Substitutions in a minibinder against a 2Fe-2S ferredoxin

The target is a 2Fe-2S ferredoxin from Pseudomonadota.

Target sequence: MVKITFVQPDGSQQVVDATPGMTVMEAAKANLVPGIEAECGGACACATCHVYVDPEWREKTGEPSEMEEDMLDFAFDVREESRLSCQIKVTEELDGLVVRVPEKQF

Starting binder sequence: SLKLFAFYLKKLKNVLHKILYKYRKYFKSEKIFKMFENALKLFMQMKIMKLYNIIQEADKNGESDEYVKKKYNEILPEIYAASEKIFNIYKKLQ

Computed backbone of the complex, before any changes:
Amino acid sequence: MVKITFVQPDGSQQVVDATPGMTVMEAAKANLVPGIEAECGGACACATCHVYVDPEWREKTGEPSEMEEDMLDFAFDVREESRLSCQIKVTEELDGLVVRVPEKQF
Amino acid sequence: SLKLFAFYLKKLKNVLHKILYKYRKYFKSEKIFKMFENALKLFMQMKIMKLYNIIQEADKNGESDEYVKKKYNEILPEIYAASEKIFNIYKKLQ
Repeated sequence: MVKITFVQPDGSQQVVDATPGMTVMEAAKANLVPGIEAECGGACACATCHVYVDPEWREKTGEPSEMEEDMLDFAFDVREESRLSCQIKVTEELDGLVVRVPEKQF
Repeated sequence: SLKLFAFYLKKLKNVLHKILYKYRKYFKSEKIFKMFENALKLFMQMKIMKLYNIIQEADKNGESDEYVKKKYNEILPEIYAASEKIFNIYKKLQ
């Protein structure tokens, strides 16, 4: 099992268990993490699974694909650390991953 | 196909930036321009989802790429019309 911490805008944290092979979005939804809507169900057809990935994790999460980058242009409050959590596959290397939930998805 | 969706997603990203470039000069307040931008993004996300579903259905039914292009060309005027309406709403806040 891989542990992922979701940090809310107010600073509160929720640590969830995720299975390698699922996505960060799937882990968030299975654990009812507030603020990750994922309207398209992870198809990369919406930007409502938007999260911020802390800089220390950037190498291990990989880089966004061109399609993810294009979709991120439609996200609310896009930053350099922005990712779509449906595009981050959980791996053993991501144990202890910290992501921050945006204030709004829309 | 996913490849076809990626093609139109890139086109719609370019449309977003074209619209933002067109209207940027009419906003004095960065805050209000950001509100316009966010409202436009929300509307366009709904249209992107619609197009995704159209492409998925077209793949299922064996529809051509020309069928999808036709649907895209129906969506595009809706985006431009909505951008003008959204602009007028937020411009009045200045």

All structures and binding outcomes here are computed, and none has been checked by experiment.

Trial 1 gives the binder arginine in place of Lys13, a substitution predicted to be affinity-neutral. On the first helix, the lysine lies against target Asp70 and Asp73 and forms a salt bridge with Asp70. Arginine moves the bridge to Asp73 and reaches target Phe74, while binder Gln45 loses a hydrogen bond to the backbone of target Ala47. The exchanges seem to balance. The starting design remains the parent, the best design so far, on which each trial builds.

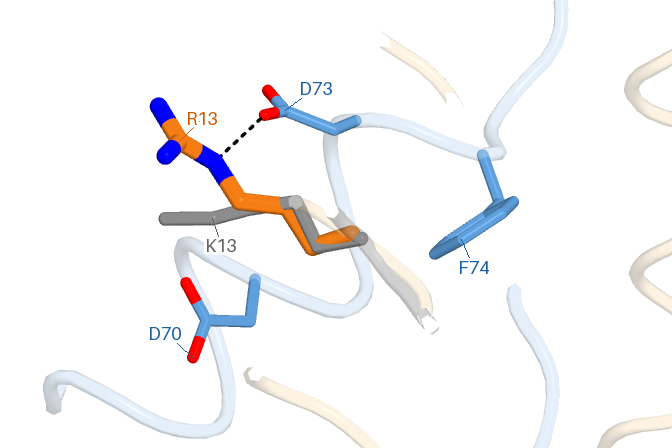
Arginine (orange) in place of binder Lys13 (gray), with target Asp70, Asp73 and Phe74 in blue. In every panel, a dashed line is a polar contact in that particular model; the description keeps to bonds found in a majority of the models.

Trial 2 puts leucine in place of Lys69 in the binder's third helix. The predicted outcome for binding is no change. Neither side chain keeps up any contact with the target, which probably explains why losing the charge goes unnoticed. The parent stays.

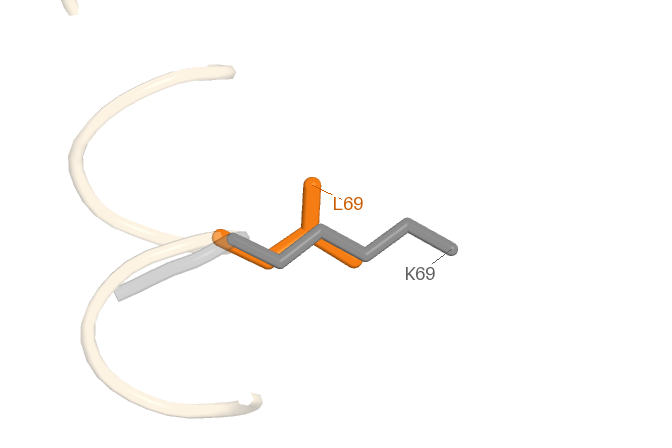
Leucine in place of binder Lys69, with no target residue near enough to show.

In trial 3, with valine in place of Phe5, the binder ranks below the parent in predicted binding. The phenylalanine ring extends from the first helix to target Ala45 and Met67, whereas valine reaches only Met67. A larger hydrophobic side chain seems necessary to span the target's loop and helix here, and Phe5 is kept.

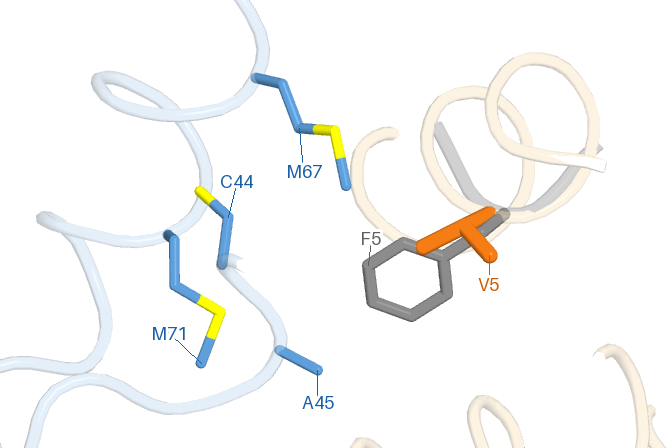
Valine in place of binder Phe5, near target Cys44, Ala45, Met67 and Met71.

In trial 4, phenylalanine in place of binder Tyr52 appears neutral in the predictions. At this second-helix position, either ring rests on target Ala43 and Ala45. The ring evidently supplies the contact with these small nonpolar residues, and the hydroxyl adds little. The parent retains tyrosine.

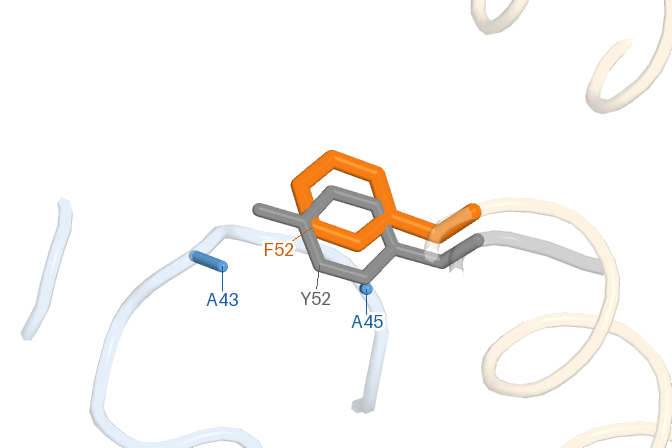
Phenylalanine in place of binder Tyr52, beside target Ala43 and Ala45.

Given aspartate in place of Leu12 and arginine in place of Lys41 in trial 5, the binder is expected to bind far worse. In the parent, Leu12 grazes target Phe74, while Lys41, on the second helix, lies against that ring and hydrogen bonds to the backbone of target Asp73 and Ala75. The variant cannot be placed reliably on the target. A carboxylate beside a hydrophobic patch could be costly, as could disturbing the lysine's hydrogen bonds, but the effects cannot be separated. Both substitutions are dropped.

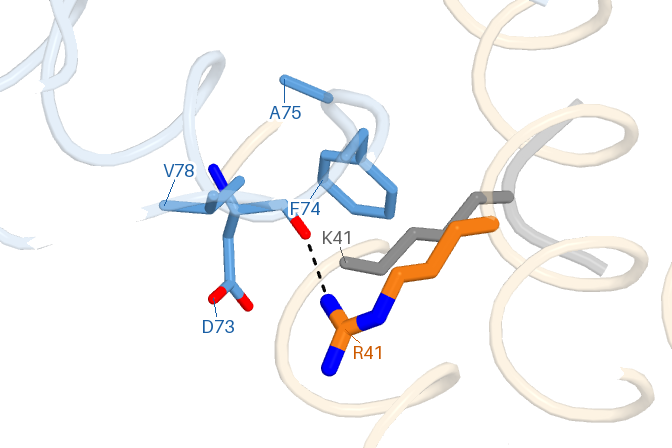
Arginine in place of binder Lys41, with target Asp73, Phe74, Ala75 and Val78.

Trial 6, valine in place of binder Leu9, is predicted to reduce affinity. From the first helix, leucine touches target Met67, Asp70, Met71 and Phe74. The shorter valine keeps Asp70 and Met71 but loses the others, and binder Gln45 gives up its hydrogen bond to target Ala47. Although binder Lys13 now meets Phe74, valine probably leaves this largely hydrophobic site underfilled. Leu9 stays.

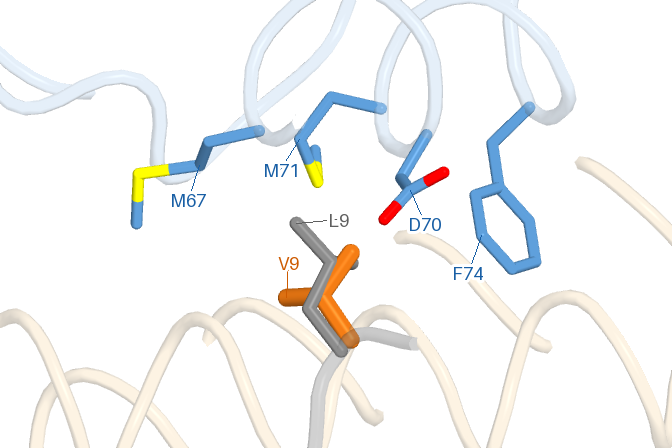
Valine in place of binder Leu9, among target Met67, Asp70, Met71 and Phe74.

Trial 7 puts histidine in place of binder Leu9. The computed outcome for binding is a steep decline. No dependable bound arrangement emerges, so the new contacts are unknown. A flat, polar imidazole is plausibly a poor match for the target methionines and phenylalanine around the leucine, and the parent is unchanged.

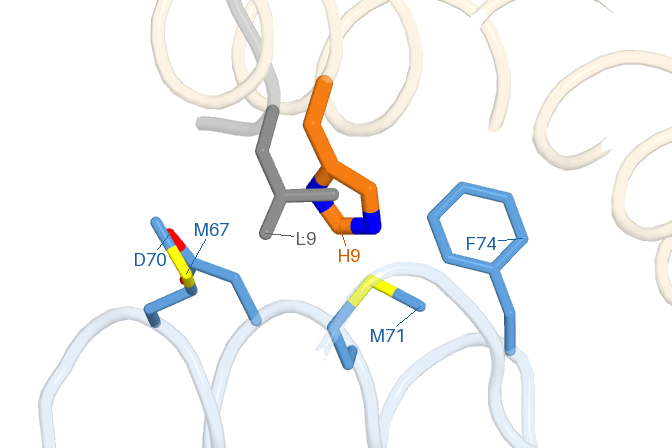
Histidine in place of binder Leu9, among target Met67, Asp70, Met71 and Phe74.

In trial 8, with histidine in place of Leu9 and tyrosine in place of Leu42, the binder ranks far below the parent in predicted binding. Leu42, on the second helix, normally meets target Phe106, but the variant's placement is too uncertain to read. His9 alone already produces a large loss, so all that can be said of tyrosine is that it brings no rescue. Neither is kept.

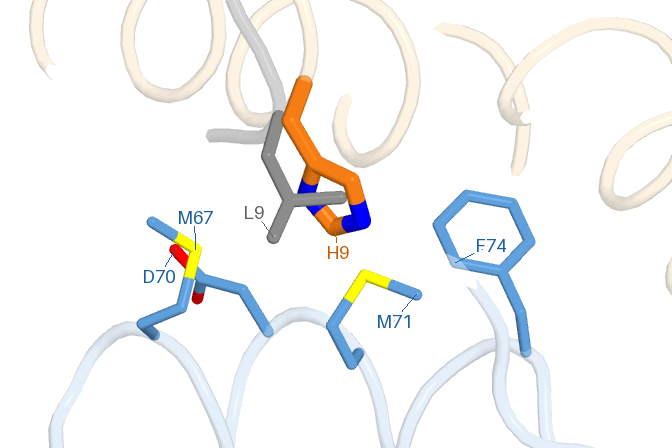
Histidine in place of binder Leu9, shown with target Met67, Asp70, Met71 and Phe74.

In trial 9, arginine in place of binder Lys10 together with phenylalanine in place of Leu12 appears neutral for modelled binding. Arginine preserves the salt bridges from the first helix to target Glu66 and Asp70, suggesting that either positive side chain suits this acidic pair. Phe12 makes fuller contact with target Phe74 than leucine does, while binder Leu2 loses target Met67. With no net gain, the parent stands.

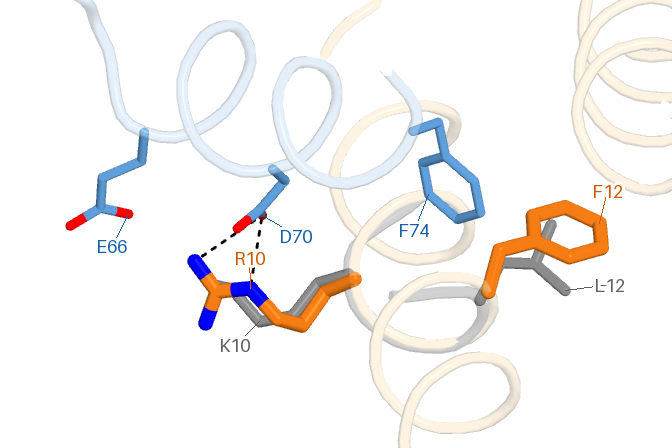
Arginine in place of binder Lys10 and phenylalanine in place of Leu12, with target Glu66, Asp70 and Phe74.

Given glutamate in place of Asp59 in trial 10, the binder is expected to bind no differently. This second-helix position has no lasting contact with the target in either form, and the charge is conserved. Asp59 remains.

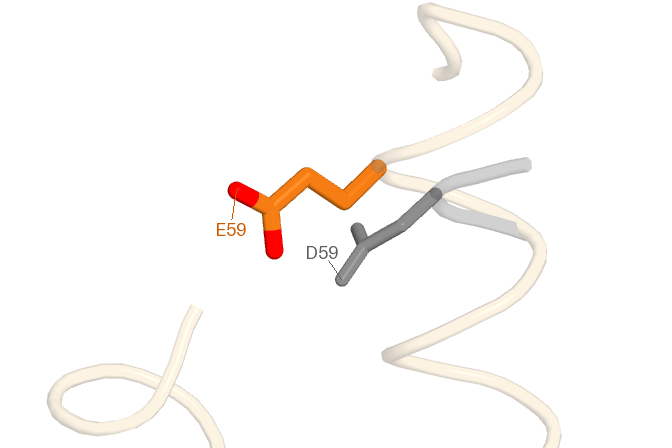
Glutamate in place of binder Asp59, with no target residue close enough to draw.

The trial 11 variant, with phenylalanine in place of binder Leu2 and arginine in place of Ile48, is predicted to have reduced affinity. Position 2 touches target Met67 either way. On the second helix, Arg48 keeps isoleucine's contacts with target Met71 and Phe74 and adds a hydrogen bond to the backbone of target Ala45. However, binder Gln45 loses its hydrogen bonds to the backbone of target Ala47 and Phe74. A long, charged side chain in this nonpolar spot may unsettle its neighbour, though Phe2 could also contribute. Both are discarded.

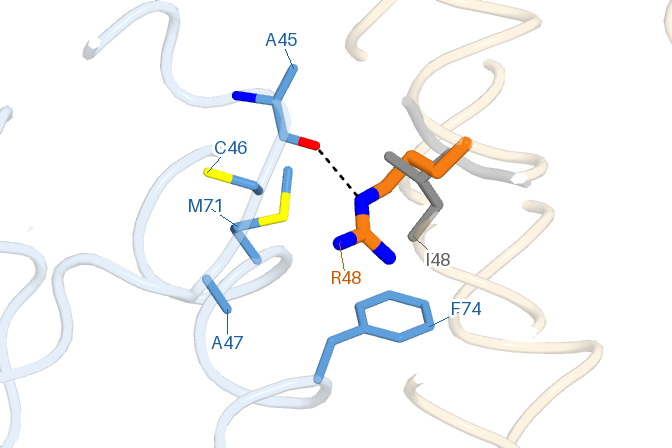
Arginine in place of binder Ile48, with target Ala45, Cys46, Ala47, Met71 and Phe74.

Trial 12 puts glutamine in place of binder Leu2 and arginine in place of Lys13. The predicted outcome for binding is no change. Glutamine only brushes target Ala43 and Met67, where leucine sits against Met67, and Arg13 again shifts its salt bridge to target Asp73. Since Arg13 is neutral alone, the hydrophobic contact at the tip of the first helix looks dispensable. The parent carries on as before.

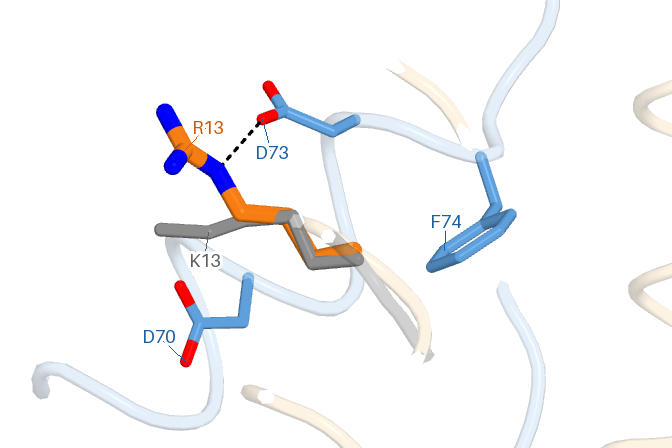
Arginine in place of binder Lys13, beside target Asp70, Asp73 and Phe74.

In trial 13, with glutamine in place of Ala6 and arginine in place of Lys13, the binder ranks far below the parent in computed binding. Gln6 touches target Met67 as alanine does, Arg13 bridges to both target Asp70 and Asp73, and binder Lys10 loses its packing against target Glu66. The earlier neutrality of Arg13 points to Gln6, alone or in combination. Space may be tight on this part of the first helix, but the contacts do not explain so large a loss. Neither substitution is kept.

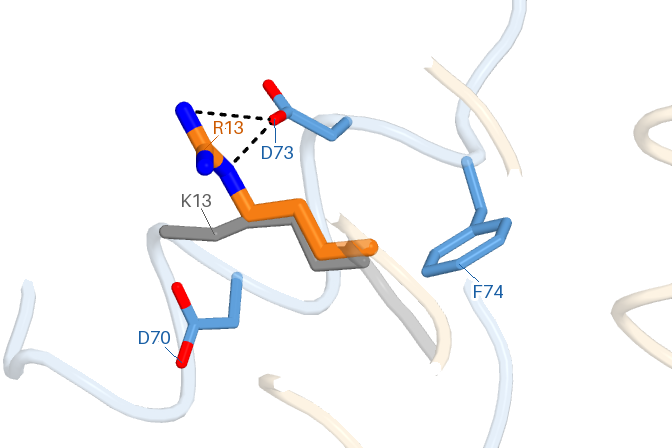
Arginine in place of binder Lys13, shown with target Asp70, Asp73 and Phe74.

In trial 14, alanine in place of binder Leu42 appears to boost predicted binding. Alanine still touches target Phe106, while nearby binder Gln45 gains packing against target Ala47 and Phe106, and binder Lys13 reaches target Phe74. The smaller side chain may allow the glutamine to settle closer to the target's loops. The Ala42 design becomes the parent.

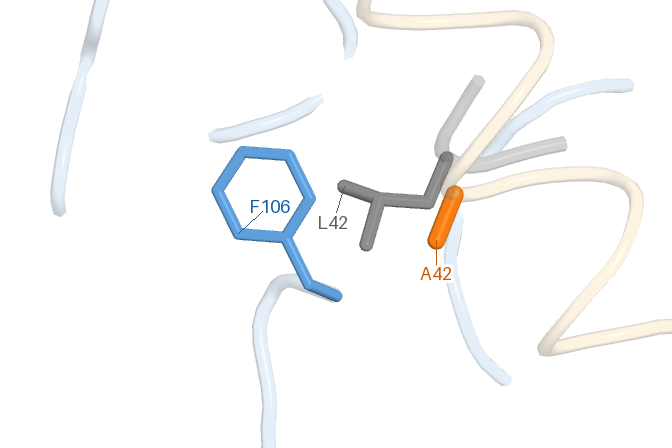
Alanine in place of binder Leu42, next to target Phe106.

Given arginine in place of Gln45 in trial 15, the binder is expected to bind worse than the new parent. Glutamine hydrogen bonds to the backbone of target Ala47 and Phe74 and lies against both, as well as Phe106. Arginine holds on to Phe74 and adds target Met71, but loses Ala47 and Phe106. Binder Ala42 also parts from Phe106, so leaving that ring uncovered may account for the decline. The parent keeps Gln45.

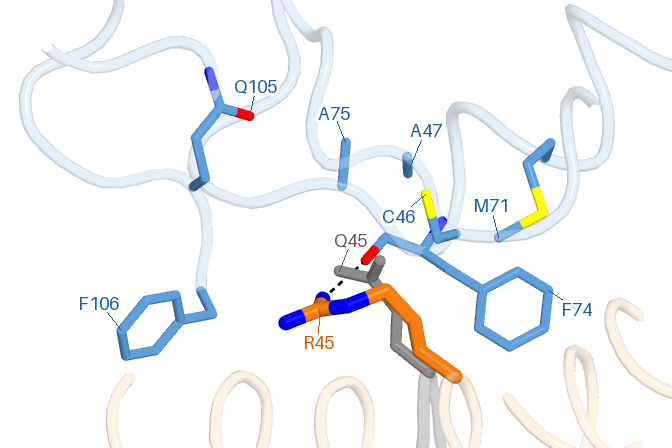
Arginine in place of binder Gln45, with target residues including Ala47, Met71, Phe74 and Phe106.

Trial 16 combines arginine in place of binder Lys13 with arginine in place of Gln45, and the pair is predicted to reduce affinity. Arg13 adds a salt bridge to target Asp73, but Arg45 engages only target Phe74. Binder Ala42 again loses target Phe106, and binder Lys41 loses its hydrogen bond to target Ala75. The extra charge pairing apparently cannot offset these losses along the second helix, and the parent stays.

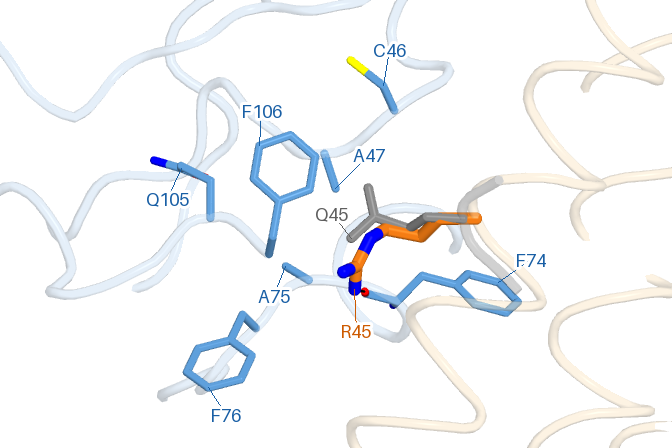
Arginine in place of binder Gln45, with target residues including Ala47, Phe74, Ala75 and Phe106.

Trial 17 puts phenylalanine in place of binder Ala6. The modelled outcome for binding is a decline. In this parent, alanine only skims target Met67. The new ring presses against that methionine, but binder Phe5 loses its own contact with it. Together with the Gln6 variant, this suggests that bulk at position 6 interferes with neighbouring contacts. Ala6 is retained.

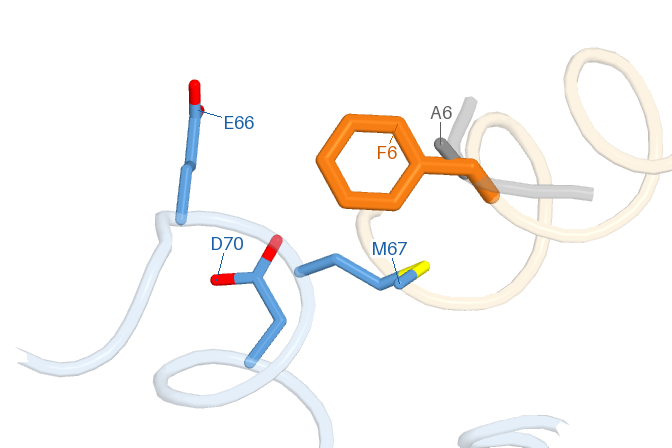
Phenylalanine in place of binder Ala6, near target Glu66, Met67 and Asp70.

In trial 18, with leucine in place of Met35 and methionine in place of Gln45, the binder ranks above the parent in predicted binding. Met45 gives up glutamine's hydrogen bonds and its contact with target Phe74, and nestles against target Cys46, Ala47, Thr48, Met71 and Phe106. Broader packing by a flexible, nonpolar side chain may outweigh the lost bonds. Position 35, also on the second helix, has no persistent target contact with either residue, but an indirect contribution cannot be excluded. Both substitutions join Ala42 in the new parent.

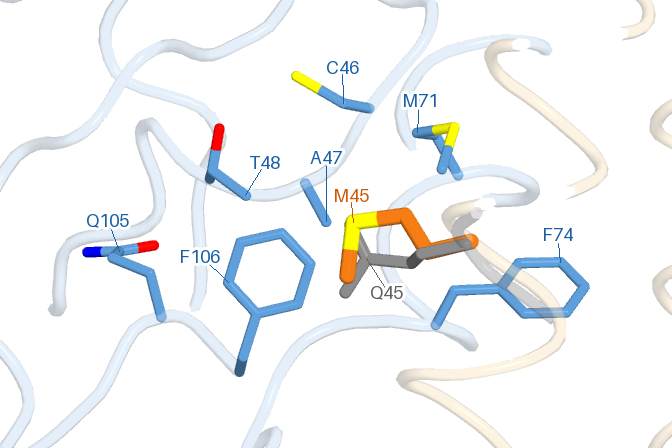
Methionine in place of binder Gln45, with target residues including Cys46, Ala47, Thr48, Met71 and Phe106.

In trial 19, leucine in place of binder Ala42 together with arginine in place of Met45 appears to boost predicted binding. Where alanine only grazes target Phe106, leucine covers both Phe76 and Phe106. Arg45 gives up methionine's contacts with target Cys46, Thr48 and Phe106, lies along Ala47, Met71 and Phe74, and hydrogen bonds to the backbone of Phe74 and Gln105. The binder's first helix also gains packing against target Glu66 and Met67, while binder Met49 loses target Cys46. Arginine may fare better here than in trials 15 and 16 because leucine maintains the Phe106 contact that alanine loses, although Leu35 also differs from those trials. Both substitutions are carried forward.

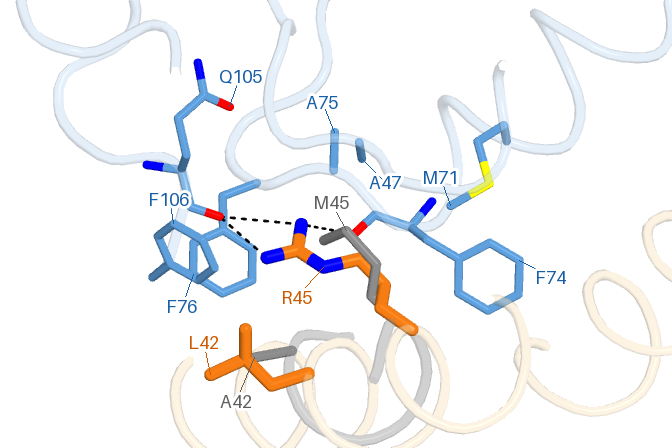
Arginine in place of binder Met45 and leucine in place of Ala42, with target residues including Ala47, Met71, Phe74, Phe76, Gln105 and Phe106.

The trial 19 design is the best overall and is predicted to bind far better than the start. With position 42 back to leucine, it differs only by leucine in place of Met35 and arginine in place of Gln45.

Final binder sequence: SLKLFAFYLKKLKNVLHKILYKYRKYFKSEKIFKLFENALKLFMRMKIMKLYNIIQEADKNGESDEYVKKKYNEILPEIYAASEKIFNIYKKLQ

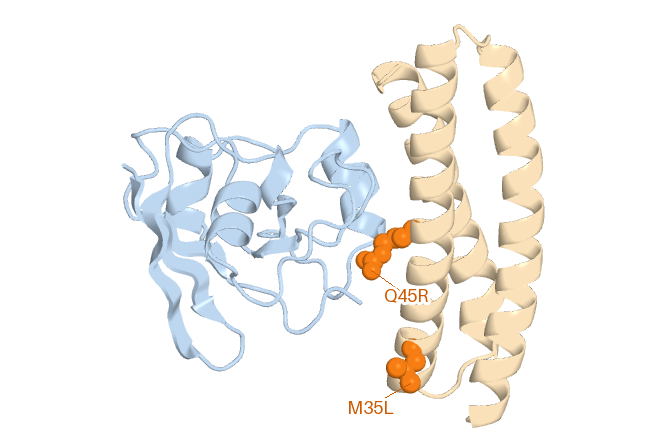
The final complex, with the target in pale blue, the binder in pale orange and the side chains that differ from the start as orange spheres.

Against this target, the predictions favor hydrophobic cover over Met67, Met71 and Phe74, bordered by positive charge. On the binder's first helix, that means a large nonpolar side chain such as phenylalanine at 5, a small alanine at 6 and leucine at 9. Lysine or arginine at 10 and 13 complements target Glu66, Asp70 and Asp73. On the second helix, the favored design keeps Lys41 bonded to the target backbone, nonpolar Ile48 against target Met71 and Phe74, and an aromatic ring at 52 over target Ala43 and Ala45.

Binder positions 42 and 45 are best chosen together. Alanine at 42 suits glutamine at 45, but the strongest predicted binding comes with Leu42 and Arg45, in a design that also carries Leu35. The predictions disfavor valine at 5 or 9, histidine at 9, bulk at 6, and Arg45 beside Ala42. Aspartate at 12 and arginine at 41 or 48 also call for caution, though each appears only alongside another substitution.